# Mutating a Nanobody Against a DUF3303 Protein

Target, a DUF3303 domain-containing protein from Alphaproteobacteria: MNVFFHGTISAGFEVLKTRIEDHMAGEMGKWVSEYRLADLGDGEVMCAMNVTDMESFGSLISSPEEAQWDIDNGAKYKSYMMEEMQDG

Starting nanobody: DVQLVESGGGSVQAGGSLRLSCAASGKLDGNYVVGWFRQAPGKEREGVAAGIVEFGGFYYADSVKGRFTVSLDNAENTVYLQMNSLKPEDTALYYCAAWDSGDGYNFDDGNADYWGQGTQVTVSS

Co-folded model of the target and the binder:
């Protein structure tokens, strides 16, 4: 896993889950090999992803269409890059 | 706070290339969105390219896809716009822009938190 999102979604966890499933069935599935989605309750969510094509992934999430979807569903999140710690 | 200073503008013949630079005074990392906008005479300012710094992937306006490429130099804290196959229609004042985070970012209306003063690009026939 190399990308992490933490935030809230006013429309609720199931709306986010469906959106991610739809994306994985489409173009995002070419650039993300796996993900884990967690429902923290009260609209709070976390998602870890293994992004294999960061350029294409970044282009998708920066698109006007994704920005509008976030507005329409009250999605607000922070993004983090993750690097697996090396064994000593 | 971030201050943005553009450079690299100039005049070039159609089909030519230019590379614009945007030097940032603060570190552009994490959830920062950076982008390029342009304004031709008598037209509204329009988005050229933008993306979240940490991911390195950028969304491009249809009019520049395949000709323009954004890149980042973390060591120099600089964003570049490589412009190839330039057309007279690309003549404009080009601005570097940044948002503190992806929240509220809007490519179409150019609501960036920080703007440069712009650098002129002129493409002649």
């Amino acid at each position: 896993m190399n990308v992490f999102f933490h935030g809230t979604i006013s429309a609720g966890f199931e709306v986010l889950k469906t959106r991610i499933e739809d994306h994985m069935a489409g173009e995002m599935g070419k650039w993300v090999s796996e993900y884990r989605l967690a429902d923290l309750g009260d609209g709070e969510v976390m998602c870890a992803m293994n992004v294999t094509d960061m350029e294409s992934f970044g282009s998708l999430i920066s698109s006007p269409e994704e920005a509008q979807w976030d507005i329409d569903n009250g999605a607000k999140y922070k993004s983090y890059m993750m690097e697996e710690m090396q064994d000593g | 706070d971030v201050q943005l200073v553009e450079s690299g503008g100039g005049s070039v013949q159609a089909g030519g290339s230019l590379r614009l630079s945007c030097a940032a005074s603060g570190k552009l990392d994490g959830n920062y969105v950076v982008g390029w906008f342009r304004q031709a005479p008598g037209k509204e300012r329009e988005g050229v390219a933008a993306g979240i710094v940490e991911f390195g992937g950028f969304y491009y306006a249809d009019s520049v896809k395949g000709r323009f490429t954004v890149s980042l130099d973390n060591a120099e804290n600089t964003v570049y716009l490589q412009m190839n196959s330039l057309k007279p229609e690309d003549t404009a004042l080009y601005y570097c822009a940044a948002w503190d985070s992806g929240d509220g970012y809007n490519f179409d209306d150019g609501n960036a938190d920080y703007w440069g003063q712009g650098t002129q690009v002129t493409v002649s026939s």

The target site combines a largely helical stretch, from Met54 to Ile71, with Gly74 and the strand residues Val3 and Ala75 to Met81. The nanobody meets it mainly through CDR2, with help from CDR1 and CDR3. Residues are numbered sequentially along each chain, not by an antibody scheme. All structures and binding outcomes here are computational estimates, not measurements.

## E54I/F55Y

In simulations of the complex, E54I/F55Y is predicted to bind far more favorably than the starting nanobody. In CDR2, Glu54 packs only against target Met81, whereas Ile54 lies along Ser79, Tyr80 and Met81. Binder Tyr55 keeps the phenylalanine's contacts with target Val3, Met54, Phe57 and Gly58, gives up some other packing, and hydrogen-bonds to Ser79.

An uncharged side chain and a hydroxyl-tipped ring plausibly suit this mostly nonpolar patch, though their contributions cannot be separated. This mutant becomes the parent sequence, the design on which further mutations are made.

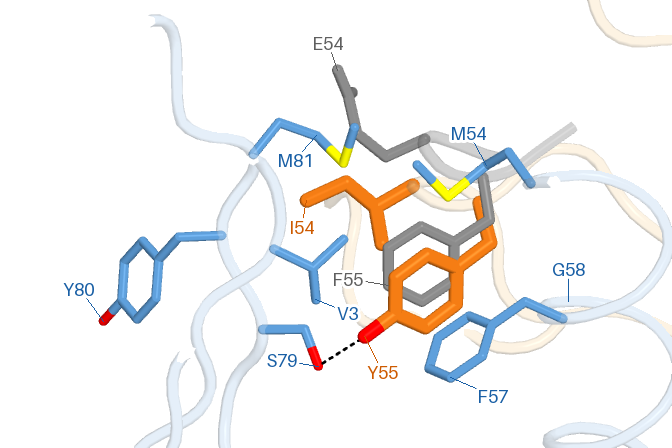
E54I/F55Y, with old side chains gray, new ones orange, and target residues including Phe57, Ser79 and Met81 blue. Throughout, dashed lines are the polar contacts of just the one model drawn; some don't hold up in repeat predictions, and the text doesn't count them.

## Y55A

According to the prediction, Y55A makes the binder far worse at holding the target. No reliable binding arrangement emerges. A methyl group probably cannot replace the ring's packing around target Met54 and Phe57, and it offers Ser79 no hydrogen bond. Tyr55 stays.

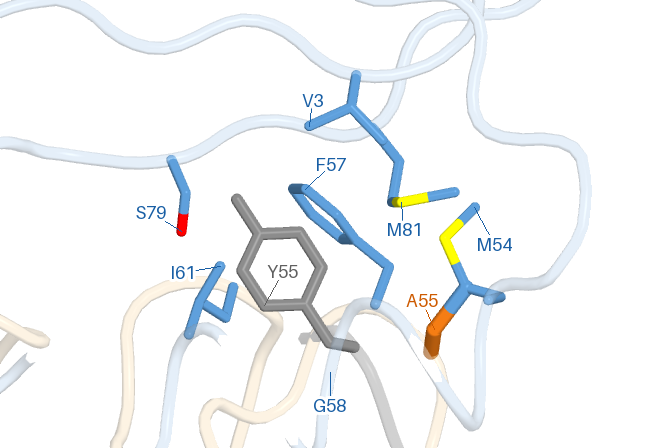
Y55A beside target Val3, Met54, Phe57 and Ser79.

## G57K/Y105D

G57K/Y105D is predicted to bind far worse than the parent sequence and is dropped. In the parent, binder Gly57 grazes the target helix around Gly58, while binder Tyr105 rests on target Ser62 and Ala67 and hydrogen-bonds to the Ser62 backbone. The mutant's placement is uncertain: lysine may crowd the helix, or aspartate may fail to replace the ring.

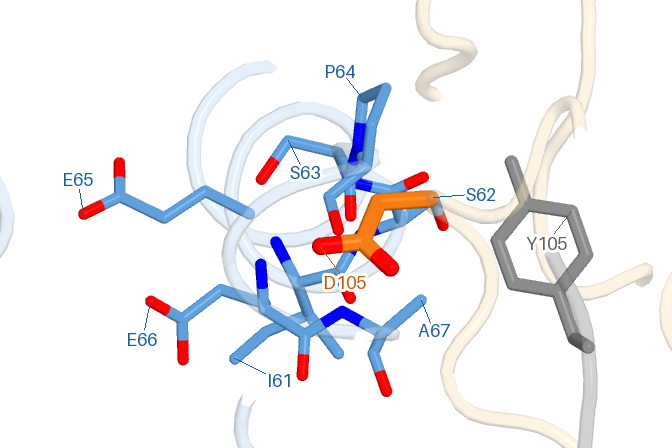
Y105D overlaid on the parent's pose, near target Ser62 and Ala67.

## F58L/G104T

In the simulated complex, F58L/G104T is computed to bind far less favorably than the parent sequence, which is retained. Binder Phe58 hydrogen-bonds through its backbone to target Ser59, and binder Gly104 brushes target Ile71. Leucine could in principle keep that bond, so these contacts do not explain why the mutant cannot be placed reliably.

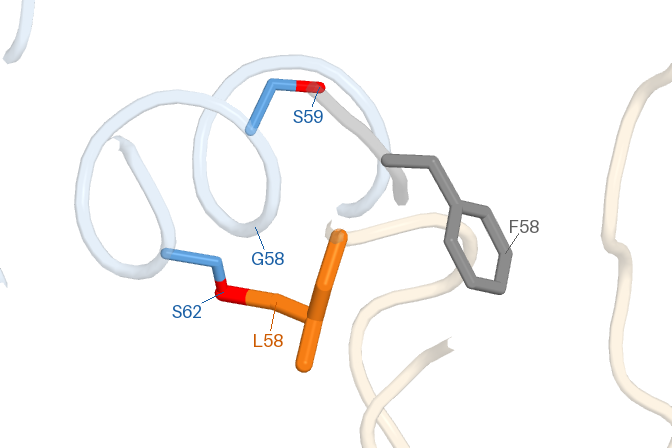
F58L beside target Gly58, Ser59 and Ser62.

## F58W/D108A

By prediction, F58W/D108A leaves the binder about as good at holding the target. Trp58 preserves the backbone bond to target Ser59, while Ala108 loses the aspartate's faint contact with target Pro64. A larger aromatic ring thus seems tolerated at binder position 58, but neither mutation is carried forward.

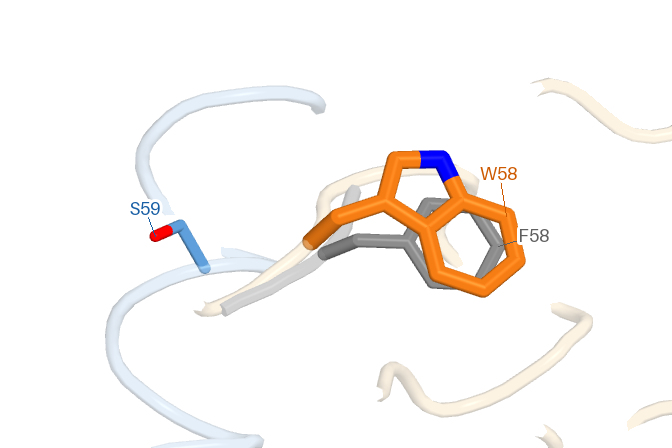
F58W beside target Ser59.

## N106S

According to the prediction, N106S binds better than the parent sequence, and it becomes the new parent. This CDR3 residue trades a glancing contact with target Gln68 for equally light ones with Ala67 and Ile71. Meanwhile, binder Asp108 now packs against target Pro64, suggesting that the smaller serine helps the loop settle.

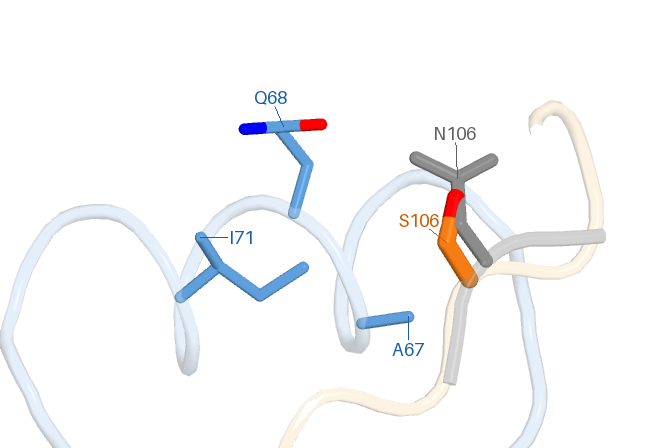
N106S beside target Ala67, Gln68 and Ile71.

## N31Y/Y105Q

In simulations, N31Y/Y105Q is predicted to bind far less favorably than the parent sequence, and it is discarded. Asn31, in CDR1, normally touches target Lys78 and hydrogen-bonds to the Ser79 backbone. A bulky tyrosine may not fit there, and glutamine removes the binder's ring from target Ser62 and Ala67. Either could account for the poorly defined complex.

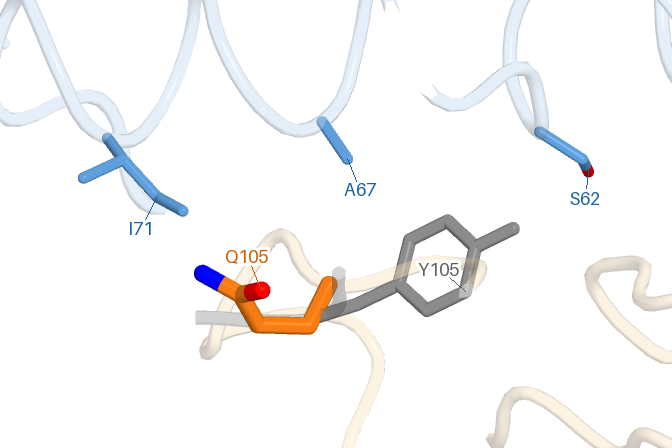
Y105Q beside target Ser62, Ala67 and Ile71.

## Y59P/S106G

Y59P/S106G is predicted to make the binder far worse at holding the target, so the parent sequence stands. No convincing complex forms in the model. Proline removes the CDR2 ring lying across target Ser62, Ser63 and Pro64 and may distort the backbone, while glycine may loosen CDR3 near target Ala67.

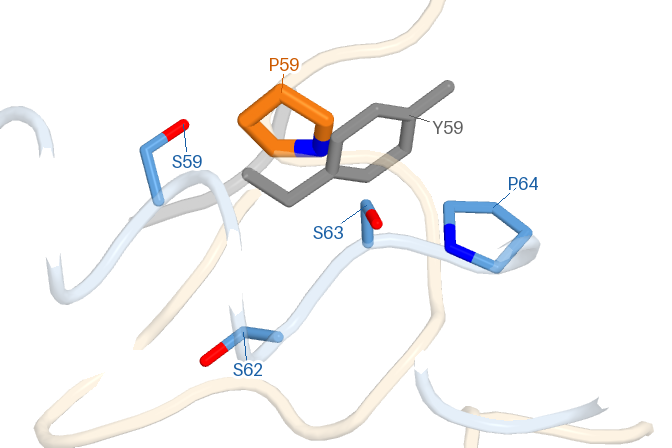
Y59P overlaid on the parent's pose, near target Ser62, Ser63 and Pro64.

## G51N/Y55K

G51N/Y55K is computed to bind far worse than the parent sequence and is not kept. Its orientation is unresolved. Lysine would bring a charge into the nonpolar patch around target Val3, Phe57 and Met81, and asparagine adds bulk where binder Gly51 just reaches target Ser62.

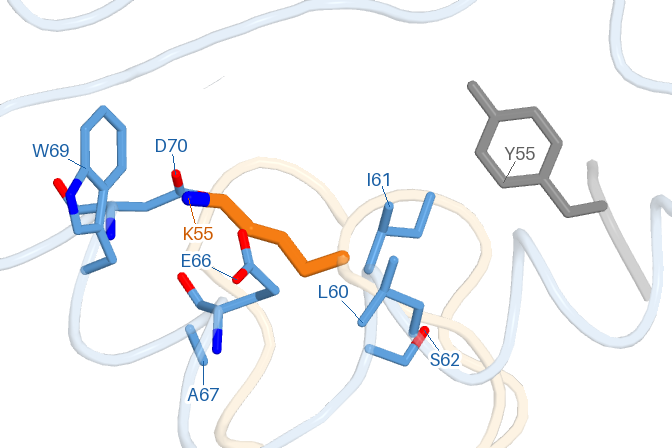
Y55K with the mutant overlaid on the parent's pose, showing target Ile61, Ser62 and Trp69.

## Y59L

In the modelled complex, Y59L binds far less favorably than the parent sequence. The mutant has no dependable placement, and here a single mutation is responsible. Hydrophobicity alone appears insufficient: branched leucine probably cannot cover target Ser62 to Pro64 as a flat ring does. Tyr59 stays.

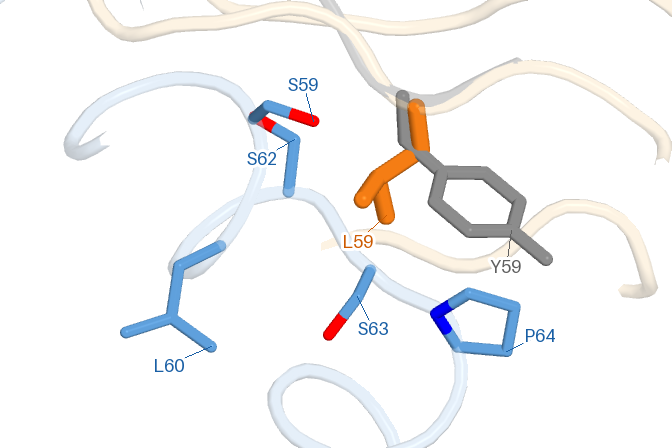
Y59L overlaid on the parent's pose, near target Ser62, Ser63 and Pro64.

## Y105L

According to the prediction, Y105L makes the binder far worse at holding the target, and it is dropped. Leucine loses the packing and hydrogen bond at target Ser62 and only skims Ala67 and Ile71. Binder Asp103 and Asp108 also lose their packing against target Lys76 and Pro64, respectively, so Tyr105 may brace the surrounding loop.

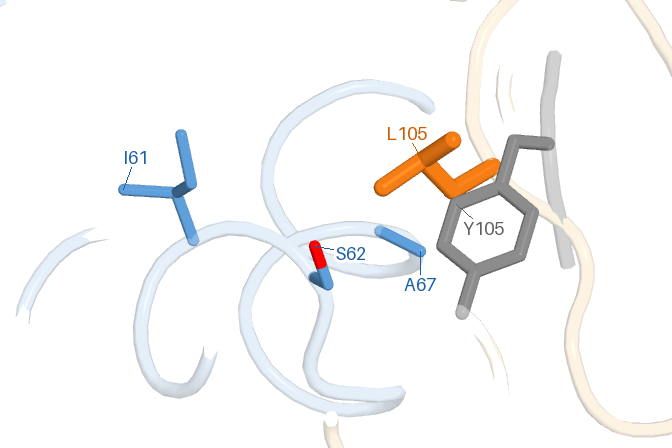
Y105L beside target Ile61, Ser62 and Ala67.

## I54M/Y105F

I54M/Y105F is expected to bind far worse than the parent sequence, which remains in place. Binder Met54 still lies along target Ser79 to Met81, and binder Phe105 still covers target Ser62 and Ala67. However, the hydrogen bond to the Ser62 backbone disappears, as does that between binder Tyr55 and target Ser79. These bonds probably matter, although neither mutation can be blamed alone.

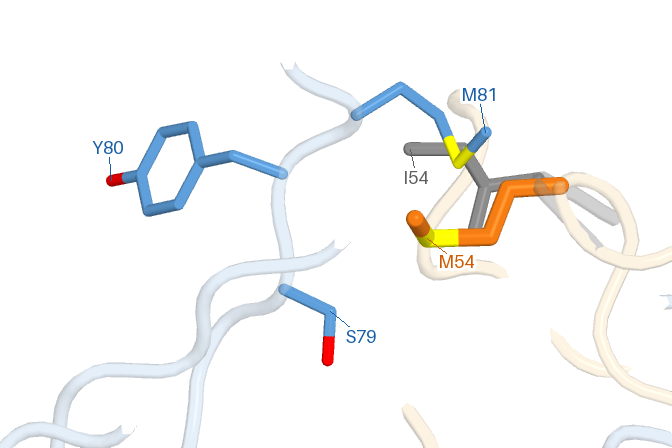
I54M beside target Ser79, Tyr80 and Met81.

## G30S/Y105D

Simulations predict that G30S/Y105D binds far less favorably than the parent sequence, and it is set aside. The complex is ill defined. Binder Gly30 has no lasting target contact, so losing the Tyr105 ring at target Ser62 is the likelier cause, consistent with Y105L.

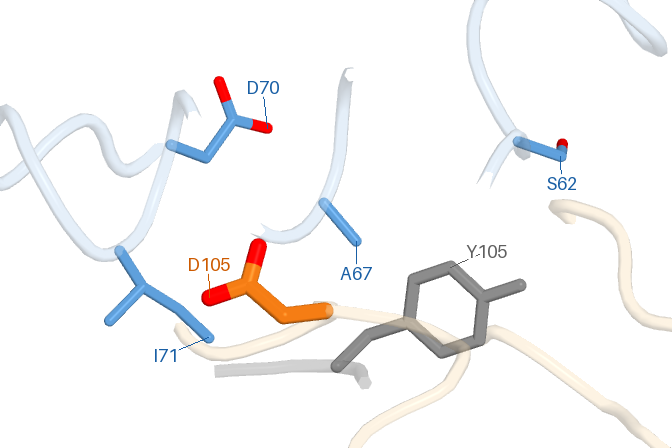
Y105D beside target Ser62, Ala67, Asp70 and Ile71.

## Y55V/G57N

By prediction, Y55V/G57N makes the binder far worse at holding the target, and neither mutation is kept. No clear binding mode appears. Valine is probably too short to fill the tyrosine's place and cannot reproduce its bond to target Ser79, while asparagine may crowd the target helix.

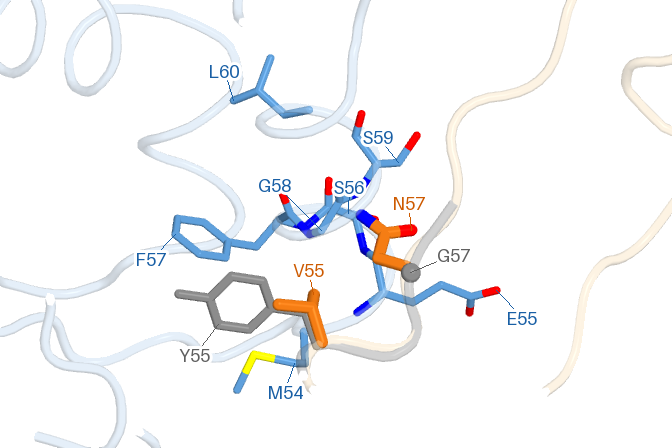
Y55V/G57N overlaid on the parent's pose, near target Met54 to Leu60.

## N31D/G57N

N31D/G57N is predicted to bind far worse than the parent sequence and is discarded. Its placement is doubtful even with the interface tyrosines intact. Aspartate lacks the amide donor that may bond to the backbone of target Ser79, and binder position 57 may again lack room for a side chain.

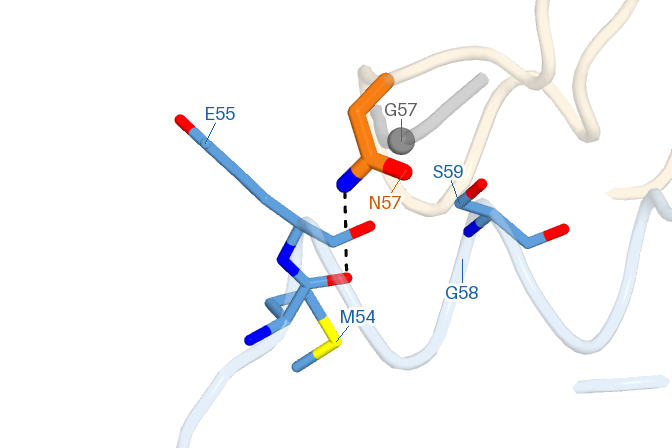
G57N beside target Met54, Glu55, Gly58 and Ser59.

## Y32S/G104Y

In simulations of the complex, Y32S/G104Y is predicted to bind more favorably than the parent sequence, and both mutations are kept. Where binder Gly104 merely brushes target Ile71, Tyr104 packs against Asp70, Ile71, Gly74, Ala75 and Lys76 and hydrogen-bonds to the Ala75 backbone. Target Lys76 also gains a bond from the backbone of binder Gly102, while losing its packing with binder Asp103.

Binder position 32 makes no consistent target contact before or after. The new ring, spanning helix and strand, is therefore the likelier contributor, but it is not tested alone.

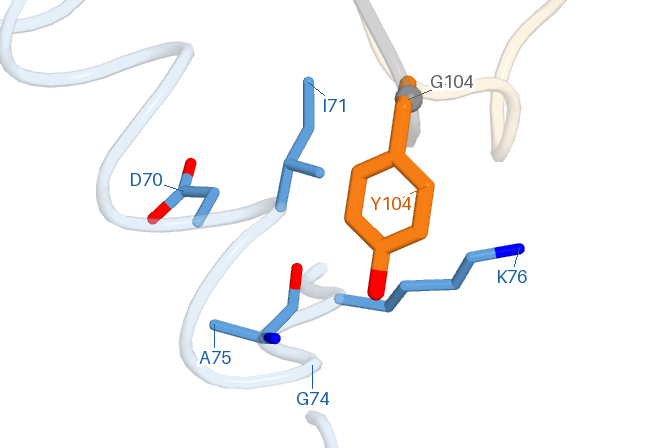
G104Y beside target Asp70, Ile71, Gly74, Ala75 and Lys76.

## Y32S/E54I/F55Y/G104Y/N106S

The best design overall carries these mutations. Its interface is modelled with confidence, and it is predicted to bind far better than the starting nanobody.

Final sequence: DVQLVESGGGSVQAGGSLRLSCAASGKLDGNSVVGWFRQAPGKEREGVAAGIVIYGGFYYADSVKGRFTVSLDNAENTVYLQMNSLKPEDTALYYCAAWDSGDYYSFDDGNADYWGQGTQVTVSS

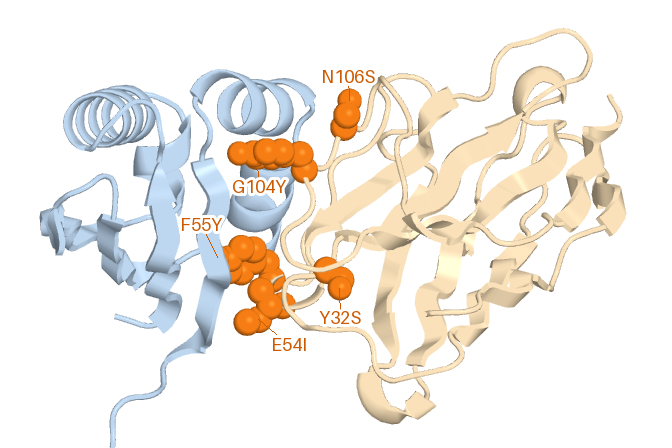
The final complex, with the target pale blue, the binder pale orange, and side chains that differ from the start as orange spheres.

## What the target asks of a binder

The predictions favor tyrosines at binder positions 55, 59, 104 and 105. Tyr55 covers the nonpolar patch around target Phe57 and bonds to Ser79, while Tyr59 lies across target Ser62 to Pro64. Tyr104 and Tyr105 combine packing with hydrogen bonds to the target backbone at Ala75 and Ser62, respectively.

Around these rings, the favored binder has isoleucine at 54 and asparagine at 31 against the target strand, an aromatic residue at 58, and a small serine at 106. The predictions argue against replacing the tyrosines at 55, 59 or 105 with aliphatic residues. Less directly, since the evidence comes from paired mutations, they also discourage charges at 55 or 105, loss of the hydroxyl at 105, and bulk in place of binder Gly57.